The starting design was a nanobody that sat against a helical face of its target, a carrier domain-containing protein from Acidobacteriaceae, using all three CDRs and part of its framework.

Target sequence: MGLDTVEIILRTEETFAIDLPDSDCAQVRTVGDLYRLVLEKLSLPYQPATETEAIPTAHNRSRLRTVTPFDFTTPDVWLTLKALIIDQLQVKDSEVHEQATFIHDLGCD

Starting nanobody: EVQLVESGGGVVQPGGSLRLSCVASRIDVSKEIMAWYRQTPGNQRDWLATITPKGKTIYADSVKGRFTVSRDNAKNTVYLQMNSLRPEDTALYYCRDLILLYWGQGTLVTVSS

Backbone model:
Amino acid sequence: MGLDTVEIILRTEETFAIDLPDSDCAQVRTVGDLYRLVLEKLSLPYQPATETEAIPTAHNRSRLRTVTPFDFTTPDVWLTLKALIIDQLQVKDSEVHEQATFIHDLGCD
Amino acid sequence: EVQLVESGGGVVQPGGSLRLSCVASRIDVSKEIMAWYRQTPGNQRDWLATITPKGKTIYADSVKGRFTVSRDNAKNTVYLQMNSLRPEDTALYYCRDLILLYWGQGTLVTVSS
Repeated sequence: MGLDTVEIILRTEETFAIDLPDSDCAQVRTVGDLYRLVLEKLSLPYQPATETEAIPTAHNRSRLRTVTPFDFTTPDVWLTLKALIIDQLQVKDSEVHEQATFIHDLGCD
Repeated sequence: EVQLVESGGGVVQPGGSLRLSCVASRIDVSKEIMAWYRQTPGNQRDWLATITPKGKTIYADSVKGRFTVSRDNAKNTVYLQMNSLRPEDTALYYCRDLILLYWGQGTLVTVSS
């Protein structure tokens, strides 16, 4: 697992406030693998990584100020994880989808 | 407490342009993943665009090519430039911090003749 992969895992743990031990990450090869692992850790149902579902939240509440596992929805997880990957790897939006491999498709070392 | 305050909404004719602003307090927008959403009457909030700490931008297909997200770090402000506006763009527009899950209170955009 290269430095970029380690950084993505660390940023994912930090962002979602979850623990991703090496034994769980050994099975992660694609963006979809990490997405499903994060959903599992947050006890959220899997949904295909589409942008069509709205995010049900406490709208108009400027006082939502802390990250908790129960505040994320499945679409939140995908949008946030995708943004983390793009920011870390400097890849294009079109390159990040569930079937994309970190090593071969995204050039992660 | 963190606050996100949207502004710049208003009434504009089809084909027109508006620039929305999201001014943040007590967070540094240059270190956050910031996004714009909108909500039409009777519907849930739809994601539109995201800007990352390193300045990468991501757009929903429905607004790609018409909307541009940008950031001014000195003003701690995120912008949404909306061009070629259509009646279906009429909505309440929100900014959001995707890491900390904060929302603003929204700014109304009405596209009508």

All structures and binding changes here were computed from predicted interfaces, not measured. Numbering runs sequentially along each chain rather than by an antibody scheme.

The binder's Ile33, in CDR1, lay on Ala83 and Leu84 of a target helix. CDR2 gathered around the target's Asp87, hydrogen bonding to it through Thr52 and the backbone of Lys54. In CDR3, Arg96 formed a salt bridge with the target's Asp76, while residues 100 to 102 met the target loop running from Leu64 to Phe72. Framework Arg45 paired its backbone with that of the target's Ile55.

The first mutant, K56L, I58V and L100I, was predicted to bind far worse than the start. In CDR2, Lys56 had rested on the target's Ile86 and Gln90, and Ile58 on its Ala83, Ile86 and Asp93. A shorter valine may have covered the helix less well, but the mutant could not be placed reliably, so its contacts offered no check.

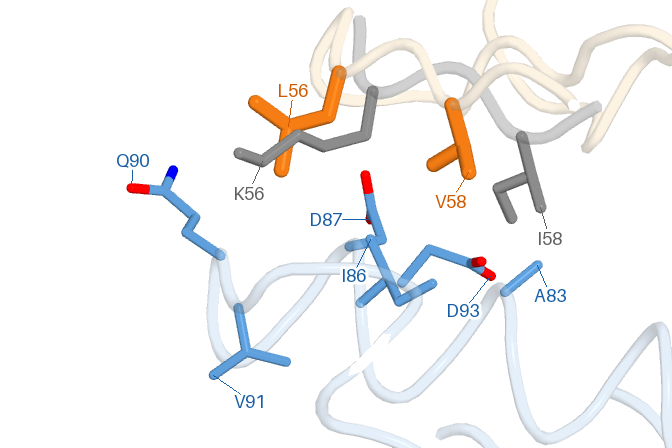
The K56L and I58V swaps near the target's Ala83, Ile86, Gln90 and Asp93, with old side chains gray, new ones orange and target residues blue. Only one of the repeated predictions is pictured each time, with dashes for its possible hydrogen bonds; the text counts only contacts that most of the models share.

Combining E32N, K54R, K56D and T57L was predicted to be very harmful, and left the binding geometry uncertain. Of these binder positions, only 54 and 56 had steadily touched the target. Aspartate at 56 would bring a negative charge near the target's Asp87, a plausible source of repulsion.

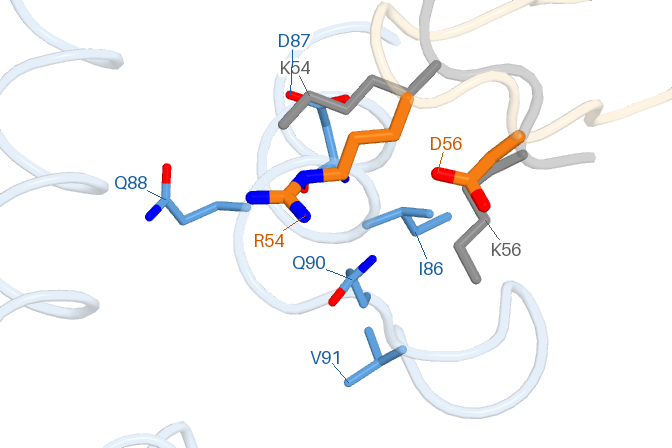
K54R and K56D beside the target's Ile86, Asp87 and Gln90.

With P53I, K54G, K56T and L101G, predicted binding was again far worse. The binder shifted, and although Gly54 kept the backbone hydrogen bond to the target's Asp87, neither it nor Thr56 reached the target's Gln90. Gly101 lost leucine's hold on the target's Asp71 and Phe72, only grazing Phe70. The two glycines probably cost both buried surface and loop stiffness.

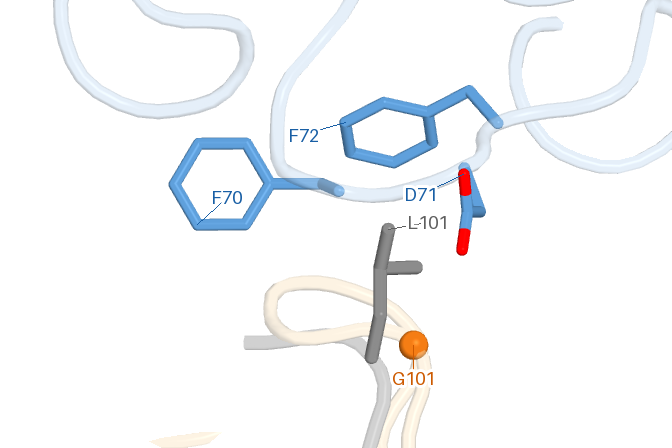
L101G next to the target's Phe70, Asp71 and Phe72.

The CDR3 mutant L98Y, I99P and L101N was predicted to bind worse. In an altered pose, Tyr98 gained contact with the target's Thr80, but Pro99 loosened from its Thr15, and Asn101 merely skimmed its loop from Thr68 to Phe72. A small polar amide is probably a poor substitute for leucine against a phenylalanine ring.

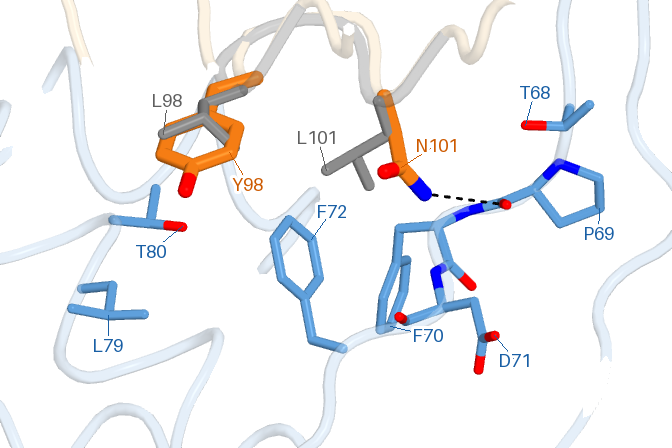
L101N and L98Y with the target's Thr68 to Phe72, Leu79 and Thr80, the old binder laid onto the new pose.

Next came I33S, I58H and Y102L, predicted to be severely harmful. No dependable pose emerged. The swaps made two hydrophobic contacts with the target's Ala83 more polar and removed the tyrosine that had hydrogen bonded to the backbone of its Arg65. Any of these could have mattered.

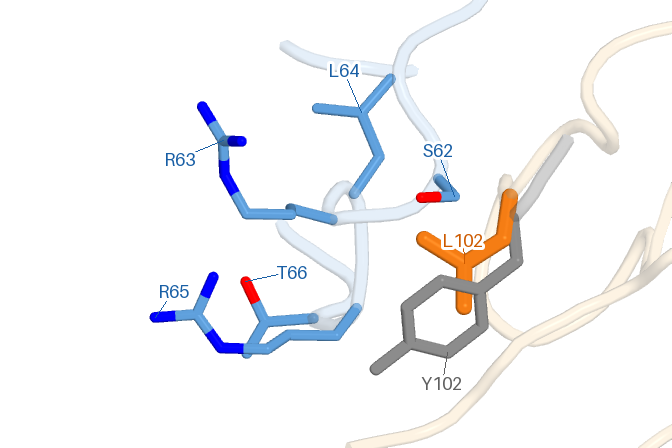
Y102L by the target's Leu64 and Arg65, the mutant laid onto the earlier design's pose.

The set P53K, K56R, I58V and Y59G was predicted to bind far worse, leaving the start as the running best. All four lay in CDR2, along the target's surface from Ala83 to Asp93. Trimming the binder's Ile58 and putting glycine beside it may have loosened that segment, though there was no trustworthy pose to show it.

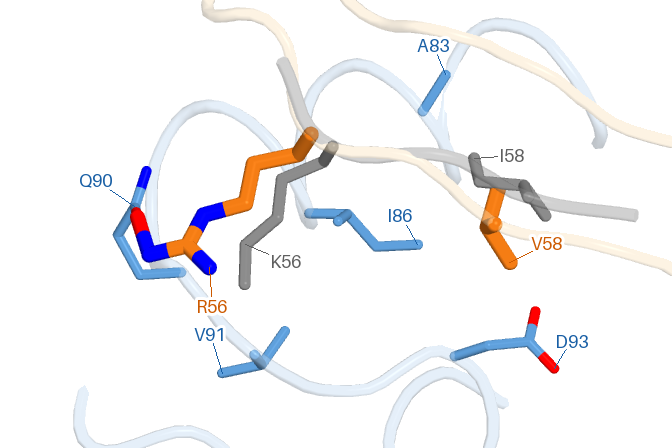
K56R and I58V facing the target's Ala83, Ile86, Gln90 and Asp93.

The mutant carrying M34I, P53T and L101H was predicted to bind better and became the running best. Where proline had simply leaned on the target's Asp87, Thr53 hydrogen bonded to it through both backbone and side chain; threonine has the amide hydrogen and hydroxyl that proline lacks. These bonds replaced those from the binder's Thr52 and Lys54 as the pose moved. His101 kept contact with the target's Phe72, reached its Val67 and bonded to the backbone of its Thr15. Ile34 made no lasting contact. The new hydrogen bonds are a likely explanation, but no swap was tested alone.

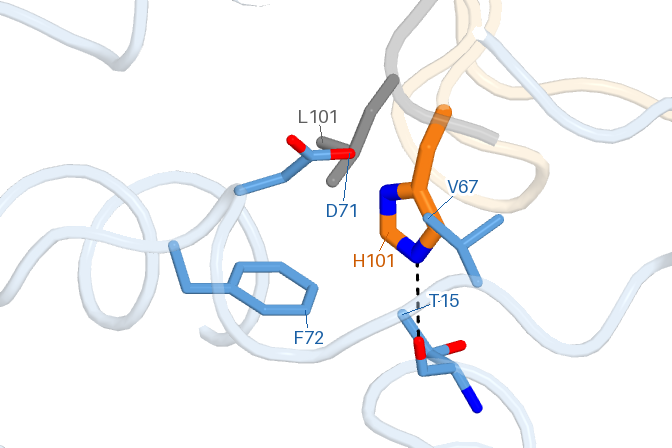
L101H among the target's Thr15, Val67, Asp71 and Phe72.

On that background, T53P, K54R, K56N and H101L were together predicted to be harmless, binding about equally well, and were not kept. The two reversions gave up the hydrogen bonds of Thr53 and His101. However, Arg54 bonded to the target's Asp87 and the backbone of its Gln88, Asn56 bonded to its Gln90, and Thr52 recovered its bond to Asp87. One polar network seems to have compensated for the other.

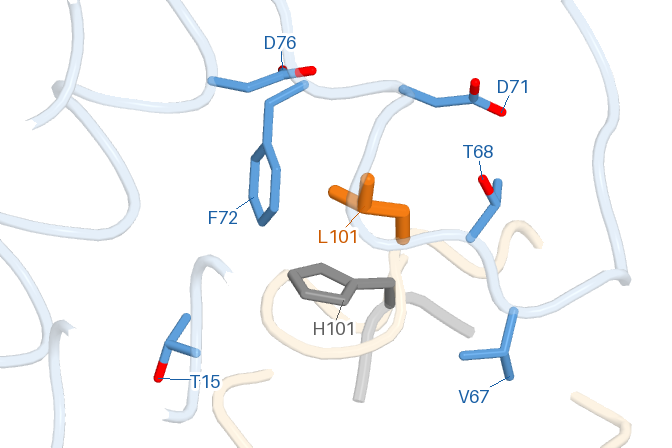
H101L with the target's Thr15, Val67, Asp71 and Phe72.

Predicted binding was much worse with T52N, T53N, K54H and Y102D, and the mutant found no convincing placement. Three swaps rebuilt the CDR2 turn at the target's Asp87 and Gln90. The fourth removed the binder's Tyr102, which in the running best lay along target residues Arg61 to Arg63 and bonded to the backbone there. The damage could have come from either site.

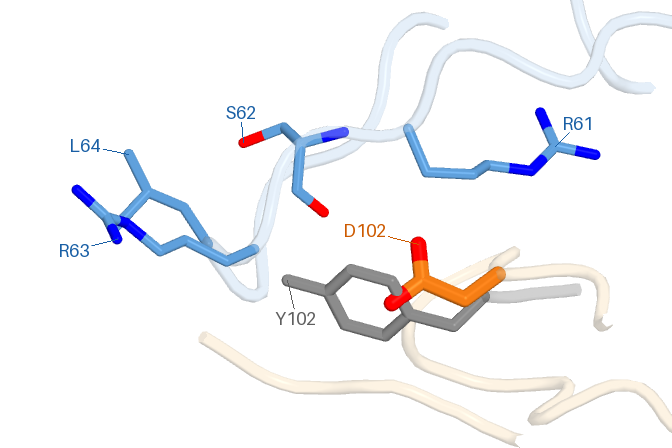
Y102D near the target's Arg61 to Leu64, the mutant laid onto the earlier design's pose.

Together, I33N, I58M, I99L and Y102L were predicted to be very harmful. In the shifted complex, Met58 and Leu99 actually touched more target residues than their predecessors. But Asn33 left the target's Leu84 and only brushed its Ala83 and Asp87, while Leu102 lost tyrosine's hydrogen bonds. I suspect the loss of hydrophobic cover at 33, though the swaps cannot be separated.

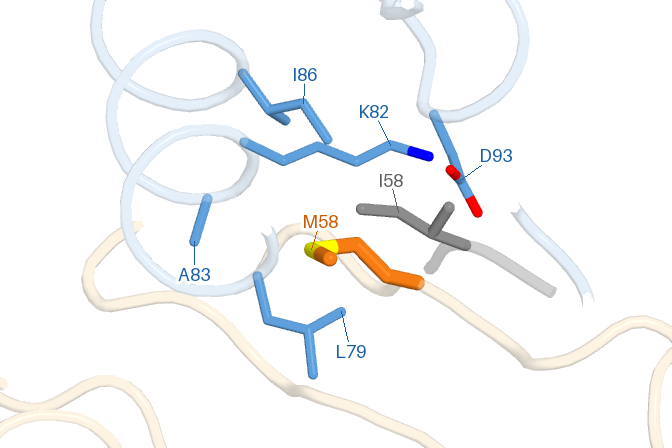
I58M against the target's Lys82, Ala83, Ile86 and Asp93.

The swaps V29I, K56S and L100G were predicted to be helpful, and all were carried forward. Ser56 kept only faint contact with the target's Ile86 and Gln90, and neither Ile29 nor Gly100 engaged the target consistently. The contacts do not explain the gain. The pose moved, so a change in how the loops settled is possible.

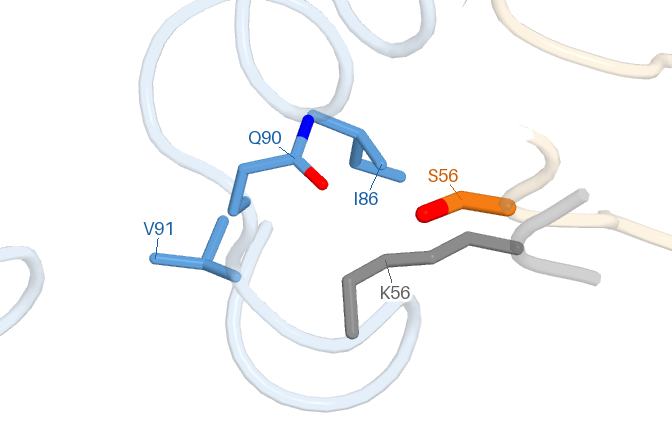
K56S beside the target's Ile86, Gln90 and Val91.

Against this new running best, T52Y, S56I and R96S were predicted to bind far worse, with no reliable pose. The binder's Thr52 had fitted against the target's Asp87, where a tyrosine ring may have been too bulky. Serine at 96 also removed the salt bridge to the target's Asp76 without offering another charge.

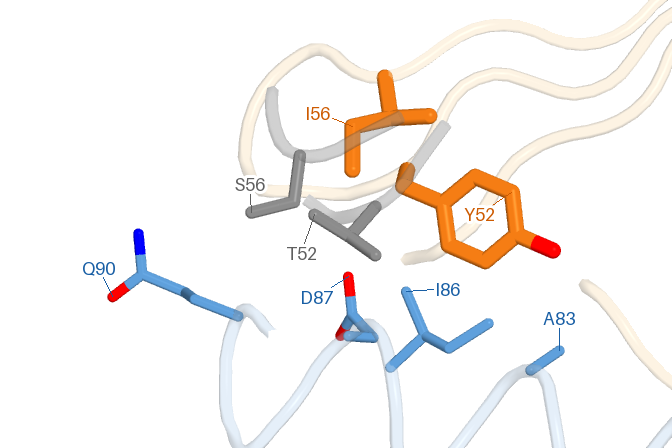
T52Y and S56I near the target's Ala83, Ile86, Asp87 and Gln90.

A mutant with I33Y, S56H, R96H and L98R was likewise predicted to bind much worse, and its position was unresolved. The binder's Ile33 had lain directly on the target helix, with Leu98 lightly touching the target's Thr80 and Ala83. Larger side chains at both places may have crowded that face, and the Arg96 salt bridge was given up as well.

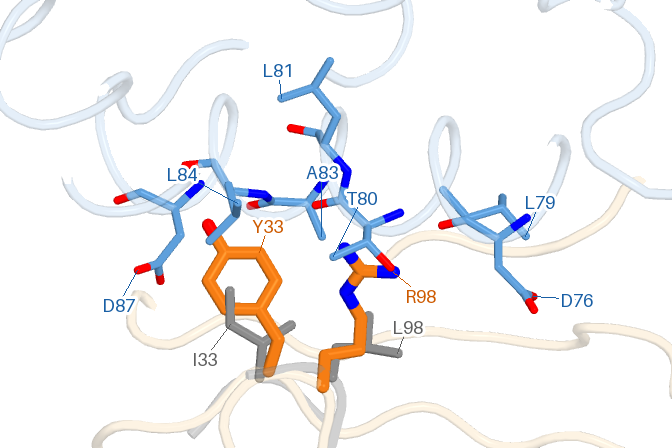
I33Y and L98R by the target's Thr80, Ala83, Leu84 and Asp87, the mutant laid onto the earlier design's pose.

With K31N, E32S, R96E and Y102T, the nanobody was predicted to bind better, and this became the running best. Reversing the charge at 96 switched its partner: arginine had paired with the target's Asp76, whereas glutamate paired with its Arg61. In the adjusted pose, framework Trp103 also settled against that arginine. Tyr102 had by then lost its steady contacts, so threonine, just reaching the target's Arg65, probably cost little. Binder positions 31 and 32 had no stable contact before or after. Engaging Arg61 is the most visible explanation, though it was not isolated.

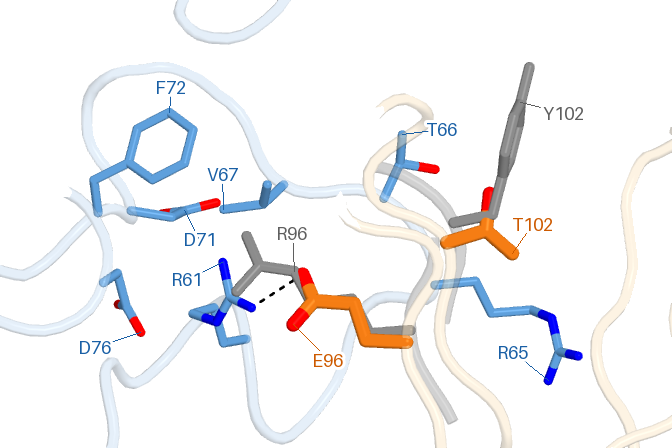
R96E and Y102T with the target's Arg61, Arg65 and Asp76.

Adding K54N, S56V and L98T was predicted to be strongly harmful. Locally the changes were modest: Asn54 loosened from the target's Gln90, Val56 met its Ile86, and Thr98 stayed on its Thr80. But the binder moved, and framework Tyr37 and Arg45 lost the target's Ile55, backbone hydrogen bond included. That distant loss may have been the larger cost.

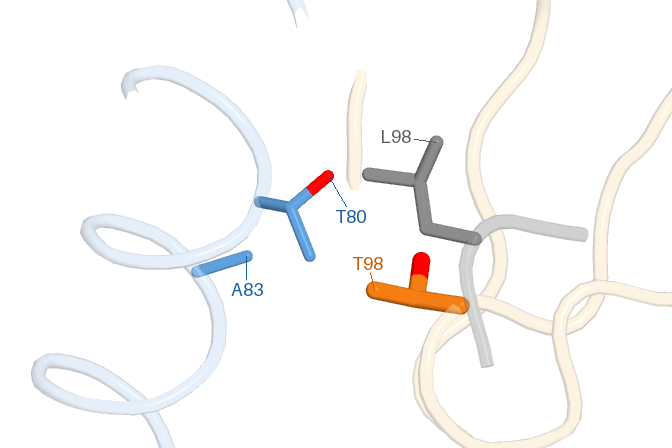
L98T next to the target's Thr80 and Ala83.

The combination I33V, T50K and T102V was predicted to bind far worse and gave no credible pose. In CDR2, Thr50 had sat just within reach of the target's Ala83, so a long, charged lysine may have been hard to accommodate. Valine at 33 would also have offered less surface to the same helix.

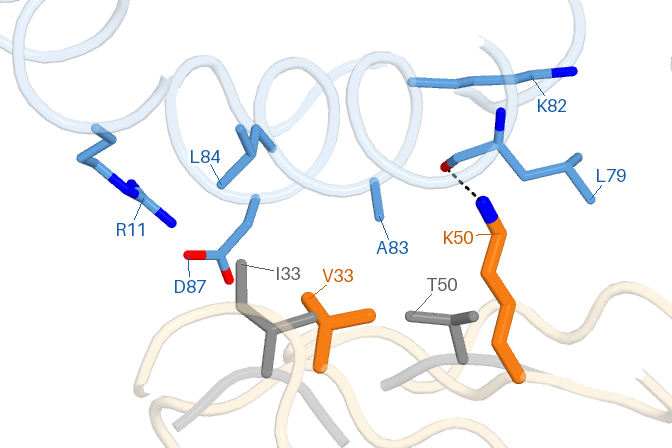
I33V and T50K near the target's Leu79, Ala83, Leu84 and Asp87.

For T53S, I58T, L98Y and I99P, the prediction was far worse binding, with the placement in doubt. Serine retained a hydroxyl for the target's Asp87, but threonine at 58 offered a smaller, more polar surface to its Ile86. Tyr98 and Pro99 had also appeared together in an earlier losing mutant, and may have distorted CDR3.

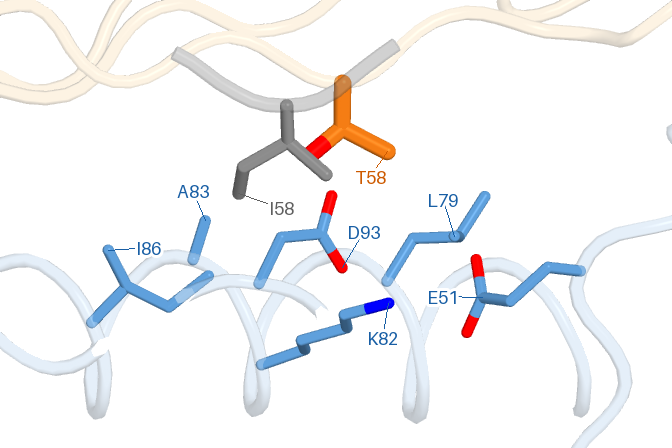
I58T beside the target's Lys82, Ala83, Ile86 and Asp93.

The best design overall carried V29I, K31N, E32S, M34I, P53T, K56S, R96E, L100G, L101H and Y102T. It was predicted to bind far better than the start, with a confidently modelled interface.

Final nanobody: EVQLVESGGGVVQPGGSLRLSCVASRIDISNSIIAWYRQTPGNQRDWLATITTKGSTIYADSVKGRFTVSRDNAKNTVYLQMNSLRPEDTALYYCEDLIGHTWGQGTLVTVSS

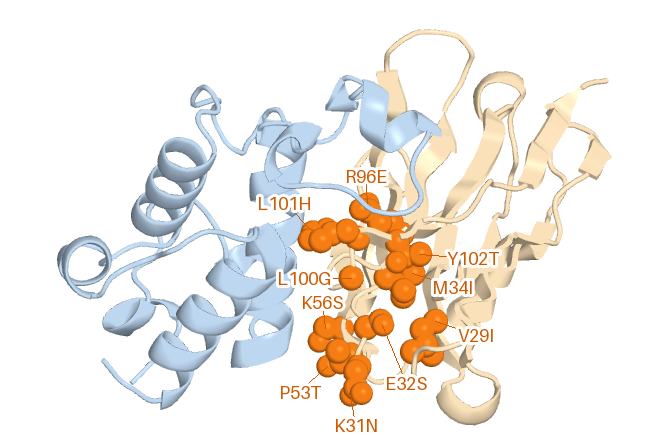
The whole final complex, with the target pale blue, the binder pale orange and side chains that differ from the start as orange spheres.

The predictions favor a binder that covers the target helix from Ala83 to Asp87 with medium-sized hydrophobic side chains, here Ile33 and Ile58, and offers Asp87 hydrogen bond donors from CDR2, as Thr53 did. Binder position 56 can be small. In CDR3, they favor leucine at 98 against the target's Thr80, a side chain at 101 large enough to meet its Phe72, with histidine adding a bond to its Thr15, and a salt bridge from 96, best seen with glutamate facing its Arg61. The framework belongs to the interface too: Asn43, Arg45 and Trp47 paired backbones with the target's Thr57, Ile55 and Glu53, and Trp103 with its Arg65.

Because the swaps came in groups, the warnings are inferences. Every mutant that replaced the binder's Ile33, Ile58 or Leu98 was predicted to bind worse. The predictions also argue against bulky residues at 50 and 52, proline at 99, glycine or asparagine at 101, and loop changes that pull the framework away from the target's Ile55.